# Nanobody mutations against UPF0235 protein IRI77_36870

The target, from Bryobacterales, possibly one domain of the protein: MDLDALRNSLKTDGRLALQIRVIPKSPKTQWAGELGDGSLKVKLAAVPEKGKANEELIRFLAGEFGVRRQQVEIVAGATNPHKQVRIIA

The starting nanobody: QVQLVESGGGLVQAGGSLRLSCAASGSISRIFDVGWYRQAPGKERELVAAITTTGGSPYYADSVKGRFTISRDNAKNTVYLQMNSLKPEDTAVYYCAALLLNQPGGYWGQGTQVTVSS

This is the structural model for those sequences.
């Protein structure tokens, strides 16, 4: 995973698009590598109830990319472990 | 490879309207999001509006909310920016740019000039 390249892209372009695979019920929220299709894996310290996992993902991505949570939107896959996320700086 | 071509710019009087078009070609199935940016002389480029290829809310900068509308025609692979109630401060070169998922950087058009006279 080249997170620094993604952070630089957000800085220069003001927006970023991510394909995320989430793994709920983890002891810590953290990056967990990537899949063969380029999706970024994230372990979530949250139960798989929708809303809870999504809130934790948004909180995590906001912190990782230095934005507010209102700037992070799950645009597809809200009830699916495969999520498409847009970040607006 | 994605190619973007903007059109619809021009000279218009304050209070008038223009519609910008951003036509996409090439490997367009991977486009996640198209945004409109503008850059006025001596200023930093700013994101004005953006729309995804699927769900989610369109984004608008505060300076254009209520006046600009972004929309998408999937059959034509074209994103539009309808600009109403134009003001002299909207004068800028307008660029469209496409994002792909999990790829740094995007694809940019060459820009179209919008000039709003008082």
């Amino acid at each position: 995973m080249d997170l620094d390249a993604l952070r630089n892209s957000l800085k220069t372009d003001g927006r970023l698009a991510l394909q995320i695979r989430v793994i709920p019920k983890s002891p810590k929220t953290q990056w967990a590598g990537e899949l063969g299709d380029g999706s970024l894996k994230v372990k979530l310290a949250a139960v798989p109830e929708k809303g809870k996992a999504n809130e934790e993902l948004i909180r995590f991505l906001a912190g990782e990319f230095g934005v507010r949570r209102q700037q992070v939107e799950i645009v597809a896959g809200a009830t699916n472990p495969h999520k498409q996320v847009r970040i607006i700086a | 490879q994605v190619q973007l071509v903007e059109s619809g710019g021009g000279l218009v009087q304050a209070g008038g309207s223009l519609r910008l078009s951003c036509a996409a070609s090439g490997s367009i199935s991977r486009i996640f999001d198209v945004g409109w940016y503008r850059q006025a002389p001596g200023k930093e480029r700013e994101l004005v509006a953006a729309i995804t290829t699927t769900g989610g809310s369109p984004y608008y900068a505060d300076s254009v909310k209520g006046r600009f509308t972004i929309s998408r025609d999937n059959a034509k692979n074209t994103v539009y920016l309808q600009m109403n109630s134009l003001k002299p401060e909207d004068t800028a070169v307008y660029y469209c740019a496409a994002l792909l998922l999990n790829q740094p950087g995007g694809y940019w058009g060459q820009g179209t000039q919008v000039t709003v006279s008082s």

The site spans a helical stretch of the target, from Ala5 to Asp13, and neighbouring strands. The binder's CDR3 runs along Arg15 to Gln19 and reaches the helix, CDR1 meets Arg15 and Arg86, and CDR2 lies by Arg86 and Ile88. Framework residues Tyr37 and Leu47 also make contact. Numbering is sequential along each chain and follows no antibody scheme.

All structures and verdicts here come from computation, with no affinity measured. Each mutant is made from, and compared with, the baseline, meaning the best design so far. Headings name binder residues.

## Leucine 99 to isoleucine, glycine 105 to phenylalanine

In CDR3, Leu99 packs against target Arg15, Leu16 and Ala17, while the backbone of Gly105 hydrogen-bonds to target Ser9.

Predicted binding is far weaker, and the mutant cannot be placed reliably on the target. A phenyl ring may crowd the helix, or branched isoleucine may fit the strand poorly, but the effects cannot be separated.

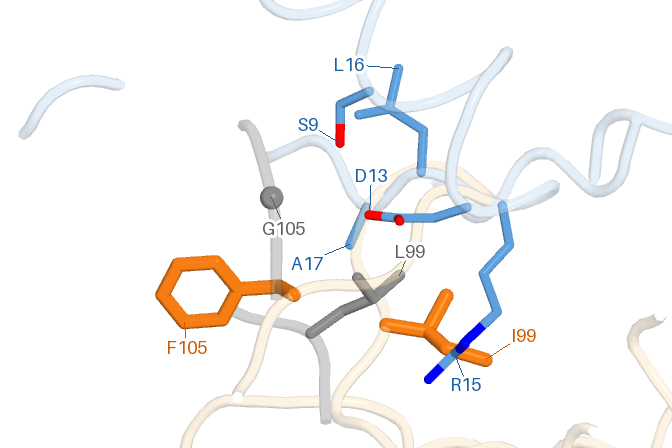
Ile99 and Phe105 are overlaid on the baseline pose near target Ser9, Asp13 and Arg15 to Ala17, with old side chains gray, new ones orange and target residues blue. Each close-up shows one of several predicted models, with close polar atoms joined by dashes; only those that persist from model to model count as bonds in the text.

## Serine 57 to histidine, glycine 106 to serine

Ser57 in CDR2 bonds through its backbone to target Arg86. Gly106 in CDR3 only grazes target Asp13.

The pair strengthens predicted binding and becomes the baseline. His57 keeps the Arg86 bond, packs against target Glu73 and Val75, and hydrogen-bonds to Glu73 and the Val75 backbone. Ser106 bonds to Asp13. Both place a hydrogen-bond donor beside an acid, so either could account for the gain.

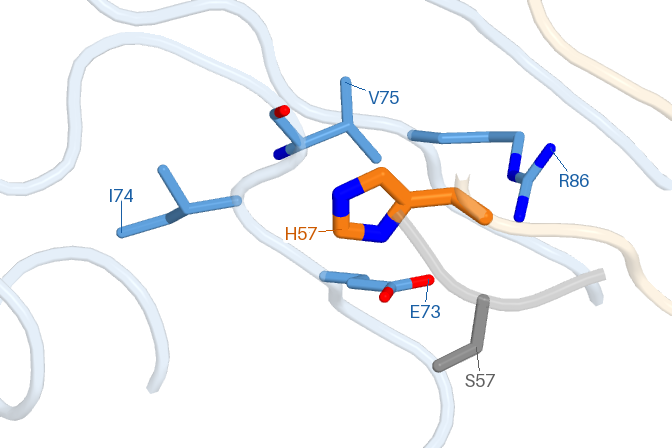
Serine 57 to histidine is shown with target Glu73, Val75 and Arg86.

## Arginine 30 to serine, histidine 57 to arginine

Arg30 in CDR1 has no lasting target contact, whereas His57 engages target Glu73, Val75 and Arg86.

Predicted binding falls sharply, and no trustworthy pose emerges. Arginine could in principle pair with Glu73, but it is long and brings positive charge close to Arg86. Losing Arg30 might also matter indirectly.

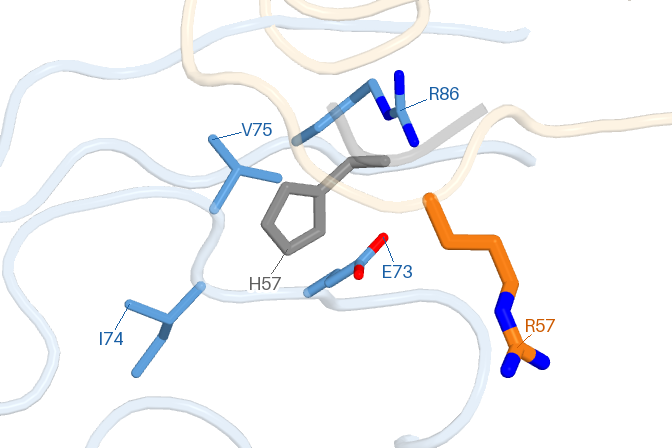
Histidine 57 to arginine is overlaid on the baseline pose beside target Glu73, Val75 and Arg86.

## Glycine 55 to asparagine

Gly55 in CDR2 makes no consistent contact with the target.

Predicted binding is essentially unchanged, so glycine stays. Asn55 hydrogen-bonds to the backbone of target Val75, and binder Thr52 now packs on that residue. However, His57 loses its own bond to that backbone and Tyr37 stops packing on target Asp13, so gains and losses may cancel.

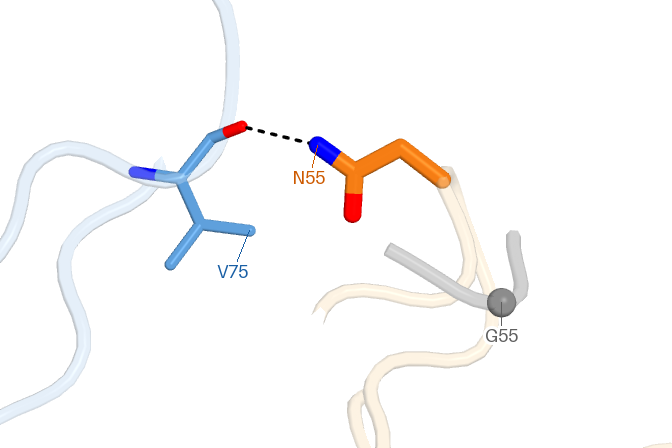
Glycine 55 to asparagine appears beside target Val75, with the earlier binder overlaid on the mutant pose.

## Aspartate 33 to glutamate, leucine 100 to arginine

Asp33 in CDR1 forms salt bridges with target Arg15 and Arg86. Leu100 in CDR3 just brushes target Ala17.

This mutant has stronger predicted binding, and both mutations carry forward. Glu33 keeps the salt bridges, Arg100 remains peripheral, and binder Phe32 stops packing on Arg86. The contacts do not explain the gain. Glutamate may reach the arginines more comfortably, or arginine may suit an exposed position better than leucine.

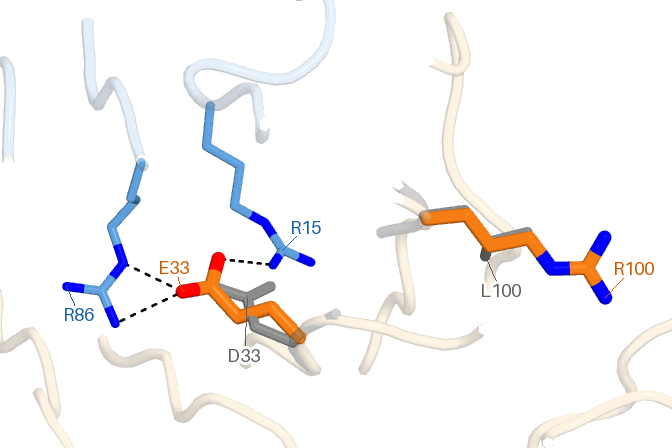
Aspartate 33 to glutamate and leucine 100 to arginine are shown with target Arg15 and Arg86.

## Proline 58 to glycine, glycine 105 to serine

Pro58 in CDR2 lightly touches target Arg86, and the Gly105 backbone bonds to target Ser9.

The result is much weaker predicted binding. Gly58 stays marginal, while Ser105 only skims Ser9 and Asp13. Binder Pro104 takes over the Ser9 bond but leaves target Leu6. A side chain at 105 may displace the loop, and removing proline may loosen CDR2.

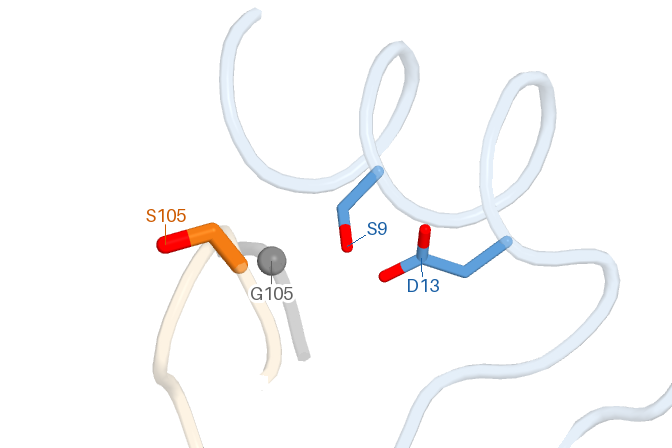
Glycine 105 to serine is shown with target Ser9 and Asp13.

## Glycine 56 to serine, histidine 57 to serine

Gly56 sits at the fringe of target Arg86. Its neighbour His57 bonds to and packs against target Glu73 and Val75.

Predicted binding weakens. Ser57 still bonds to Glu73 and Arg86 and packs on Val75, but loses the Glu73 packing and the bond to the Val75 backbone. Ser56 hardly touches Val75, and binder Pro104 leaves target Leu6. Serine may be too small to replace the ring, though the mutation at 56 could contribute.

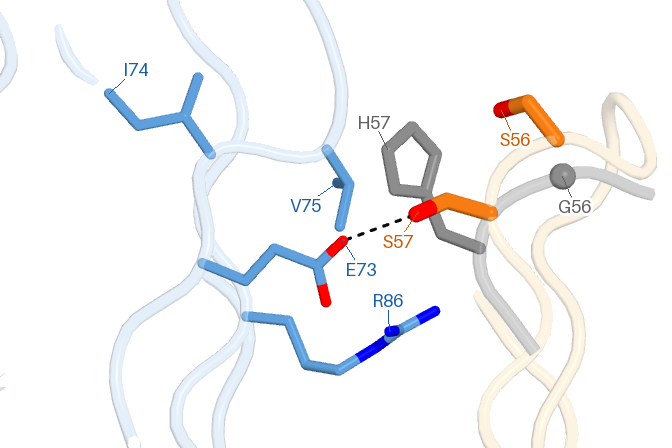
Ser56 and Ser57 replace glycine and histidine near target Glu73, Val75 and Arg86.

## Histidine 57 to leucine

His57, with its polar and packing contacts to target Glu73 and Val75, is here mutated alone.

Leucine gives weaker predicted binding. It packs on Val75 and Arg86 and keeps the backbone bond to Arg86, while binder Tyr37 gains packing on target Arg15. The hydrogen bonds to Glu73 and Val75 disappear, suggesting that nonpolar bulk is not enough here.

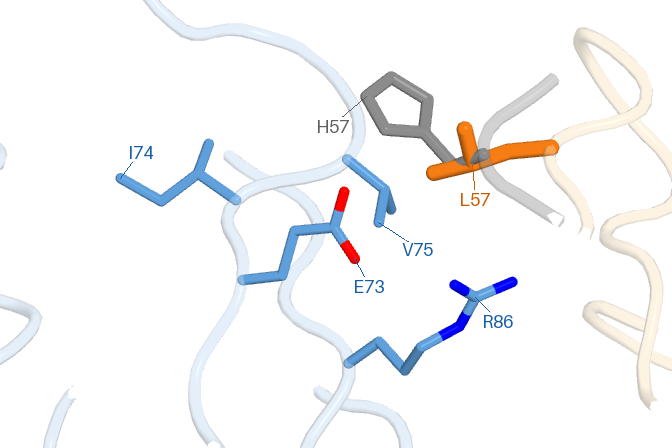
Histidine 57 to leucine is shown with target Glu73, Val75 and Arg86.

## Proline 104 to tryptophan

Pro104 in CDR3 rests against Ala5 and Leu6 of the target helix.

Predicted binding drops steeply with this single mutation. Trp104 reaches Ala5 but no longer packs on Leu6. The large indole probably fits this surface poorly, and the loop also loses proline's backbone restraint.

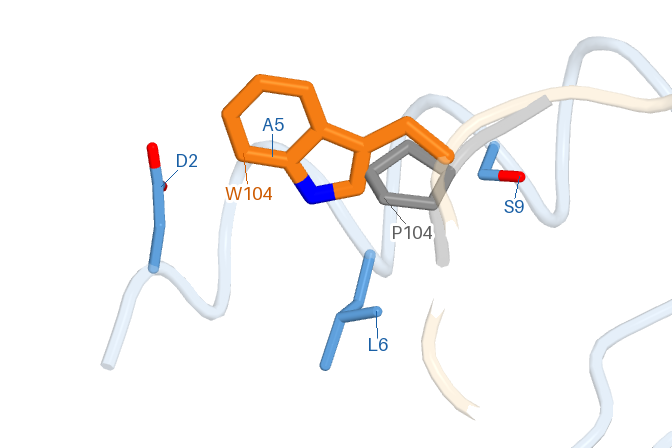
Proline 104 to tryptophan is shown with target Asp2, Ala5, Leu6 and Ser9.

## Histidine 57 to phenylalanine, serine 106 to lysine

His57 lies against target Glu73 and Val75, and Ser106 bonds to target Asp13 through both backbone and side chain.

Together the mutations weaken predicted binding. Phe57 holds no stable contact, and Lys106 packs on Asp13 without forming a salt bridge. Binder Tyr37 loses its hold on Asp13 and its bond to Arg15. New contacts from Arg30 to the target Asp37 backbone and from Phe32 to Arg86 apparently fail to offset the lost hydrogen bonds.

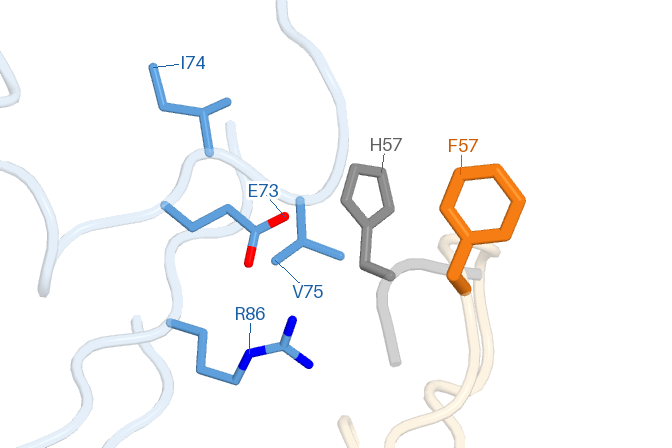
Histidine 57 to phenylalanine is shown with target Glu73, Val75 and Arg86.

## Glycine 56 to glutamate

Gly56 makes only glancing contact with target Arg86.

Predicted binding holds about level, and the baseline stands. Glu56 forms no salt bridge with Arg86, and binder Tyr37 loses its packing on target Asp13. The new side chain probably faces solvent, where its charge does little.

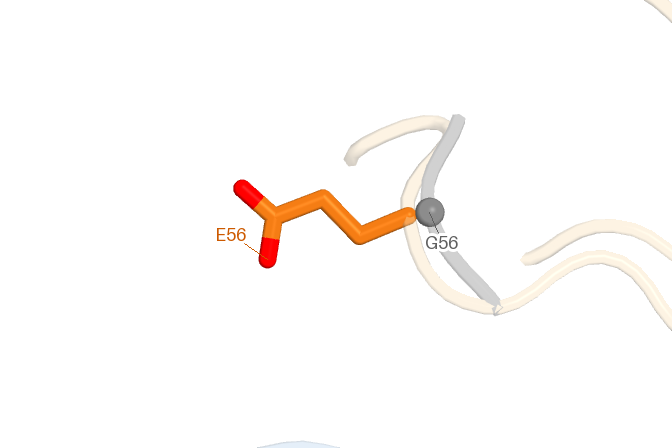
Glycine 56 to glutamate is shown, with no target residue near enough to draw.

## Glycine 35 to aspartate, serine 106 to glycine

Gly35 in CDR1 scarcely touches target Arg15, while Ser106 hydrogen-bonds to target Asp13.

Predicted binding is far weaker. Asp35 does pack on Arg15 and form a salt bridge, but binder Tyr37 and Ala97 lose their bonds to that arginine. Gly106 gives up the Asp13 bonds, and Tyr37 no longer packs there. The added acid may disturb an already well-partnered Arg15, although losing serine could also be costly.

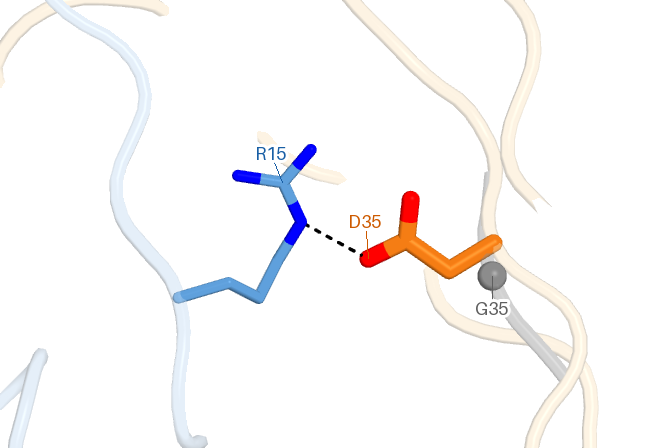
Glycine 35 to aspartate is shown with target Arg15.

## Tyrosine 59 to serine, glutamine 103 to leucine

Tyr59 in CDR2 packs against target Ile88. Gln103 in CDR3 grazes target Leu6.

A large loss of predicted binding follows. Ser59 has no regular contact, and Leu103 stays peripheral. Binder Leu47 also leaves Ile88, and Tyr37 loses Asp13. Removing the aromatic ring plausibly unsettles this side of the interface, but that mutation is not tested alone.

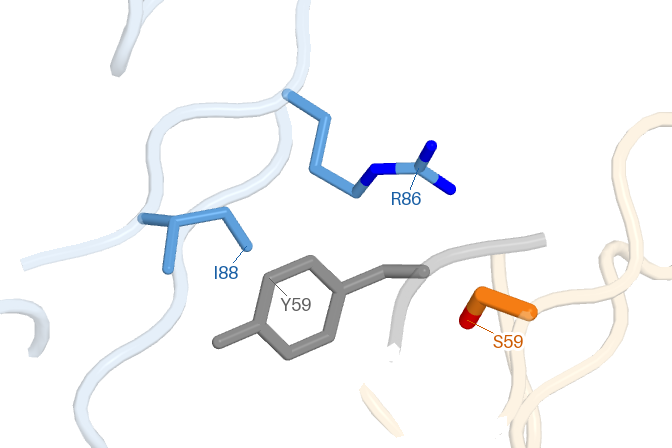
Tyrosine 59 to serine is shown with target Arg86 and Ile88.

## Glycine 55 to asparagine, alongside Glu33 and Arg100

Gly55 still lacks a consistent target contact, but the baseline now carries Glu33 and Arg100.

This time predicted binding is stronger, and Asn55 joins the baseline. It again bonds to the backbone of target Val75. In addition, the Pro58 backbone bonds to target Arg86 and Tyr59 packs against it, while Leu99 leaves target Ala17. CDR2 may seat better in this background, which suggests that a neutral mutation can merit retesting after other changes.

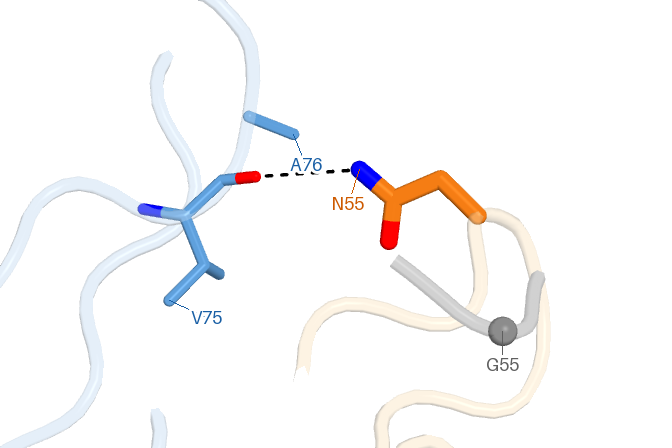
Glycine 55 to asparagine appears beside target Val75 and Ala76, with the earlier binder overlaid on the mutant pose.

## Threonine 52 to isoleucine, asparagine 102 to aspartate

Thr52 in CDR2 packs on target Val75. Asn102 in CDR3 pairs backbone to backbone with target Ala17, packs on Leu18, Gln19 and Leu40, and bonds to the Gln19 and Gly38 backbones.

The mutant is predicted to bind much more weakly. Asp102 loses Gly38 and Leu40, perhaps because a carboxylate cannot donate a hydrogen bond as the amide does. Ile52 leaves Val75, binder His57 and Pro58 lose their Arg86 bonds, and Leu101 leaves target Gln84. Either mutation could be responsible.

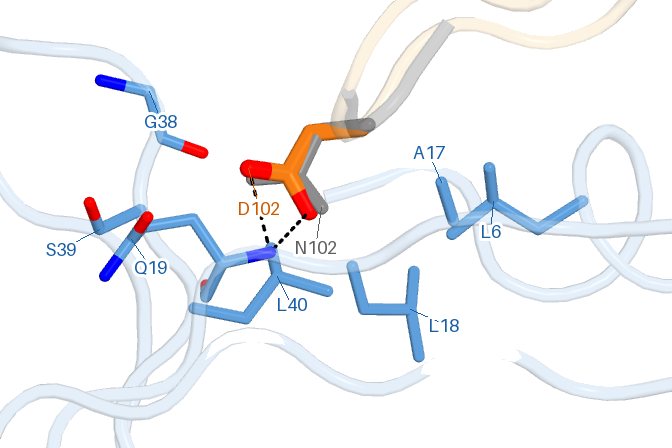
Asparagine 102 to aspartate is shown with target Ala17 to Gln19 and Gly38 to Leu40.

## Proline 58 to threonine

The backbone of Pro58 now hydrogen-bonds to target Arg86.

Threonine greatly weakens predicted binding. That bond disappears, as does Tyr59's packing on Arg86, although Glu33 gains packing on Arg86 and Leu99 on Ala17. Proline probably holds CDR2 in shape, which also fits the earlier result with glycine here.

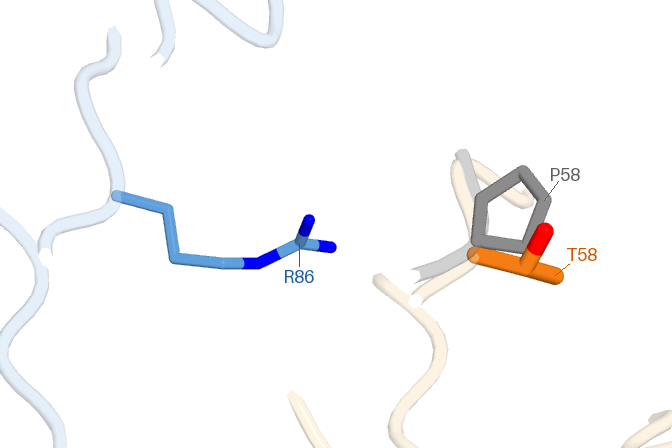
Proline 58 to threonine is shown with target Arg86.

## Leucine 101 to threonine, asparagine 102 to leucine

Leu101 in CDR3 covers target Ala17, Leu18, Gln19 and Gln84. Asn102 bonds to the target backbone at Ala17, Gln19 and Gly38.

Predicted binding is much weaker. Thr101 keeps only Ala17 and Leu18, and Leu102 merely packs on Gly38. Binder Phe32 shifts from Ala17, Val75 and Gln84 to Gln19. Less bulk at 101 and no amide at 102 probably combine to unseat CDR3.

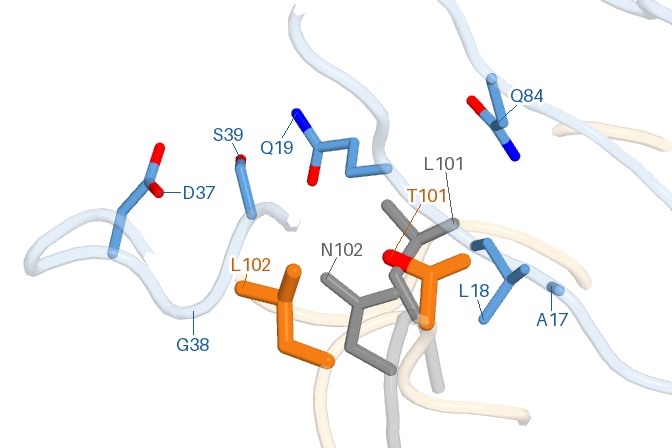
Thr101 and Leu102 replace leucine and asparagine near target Ala17 to Gln19, Gly38 and Gln84.

## The resulting design and the target's preferences

The best design is the last baseline: QVQLVESGGGLVQAGGSLRLSCAASGSISRIFEVGWYRQAPGKERELVAAITTTNGHPYYADSVKGRFTISRDNAKNTVYLQMNSLKPEDTAVYYCAALRLNQPGSYWGQGTQVTVSS

It carries Glu33, Asn55, His57, Arg100 and Ser106. Its modelled interface is confident, and its predicted binding is far stronger than the starting nanobody's.

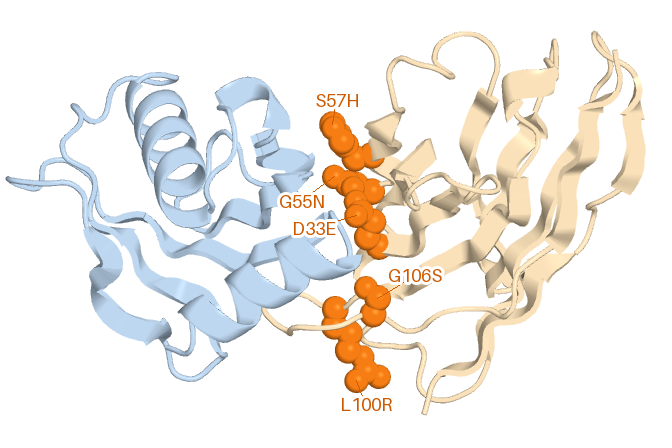
The whole complex shows the target in pale blue and the binder in pale orange, with mutated side chains as orange spheres.

At the centre, the predictions favor an acid at binder position 33 bridging target Arg15 and Arg86, with Tyr37 and Ala97 free to bond to Arg15. Along the target strand from Ala17 to Gln19, they favor nonpolar bulk from Phe32 and Leu101 and a neutral amide at 102. Against the helix, they favor compact residues: Pro104 on Ala5 and Leu6, Gly105 at Ser9 and Ser106 at Asp13.

In CDR2, the preferred set is Asn55 at the target's Val75 backbone, a polar histidine ring at 57 beside Glu73, a rigid Pro58 at Arg86 and an aromatic Tyr59 over Ile88.

Single mutations argue most clearly against leucine at 57, threonine at 58 and tryptophan at 104. Paired mutations, with less certainty, caution against an acid at 35, a small residue at 59, any side chain at 105 and loss of the amide at 102. Adding a charge near its opposite is no guarantee of stronger predicted binding, and mutants tend to fare better when they preserve the surrounding hydrogen bonds.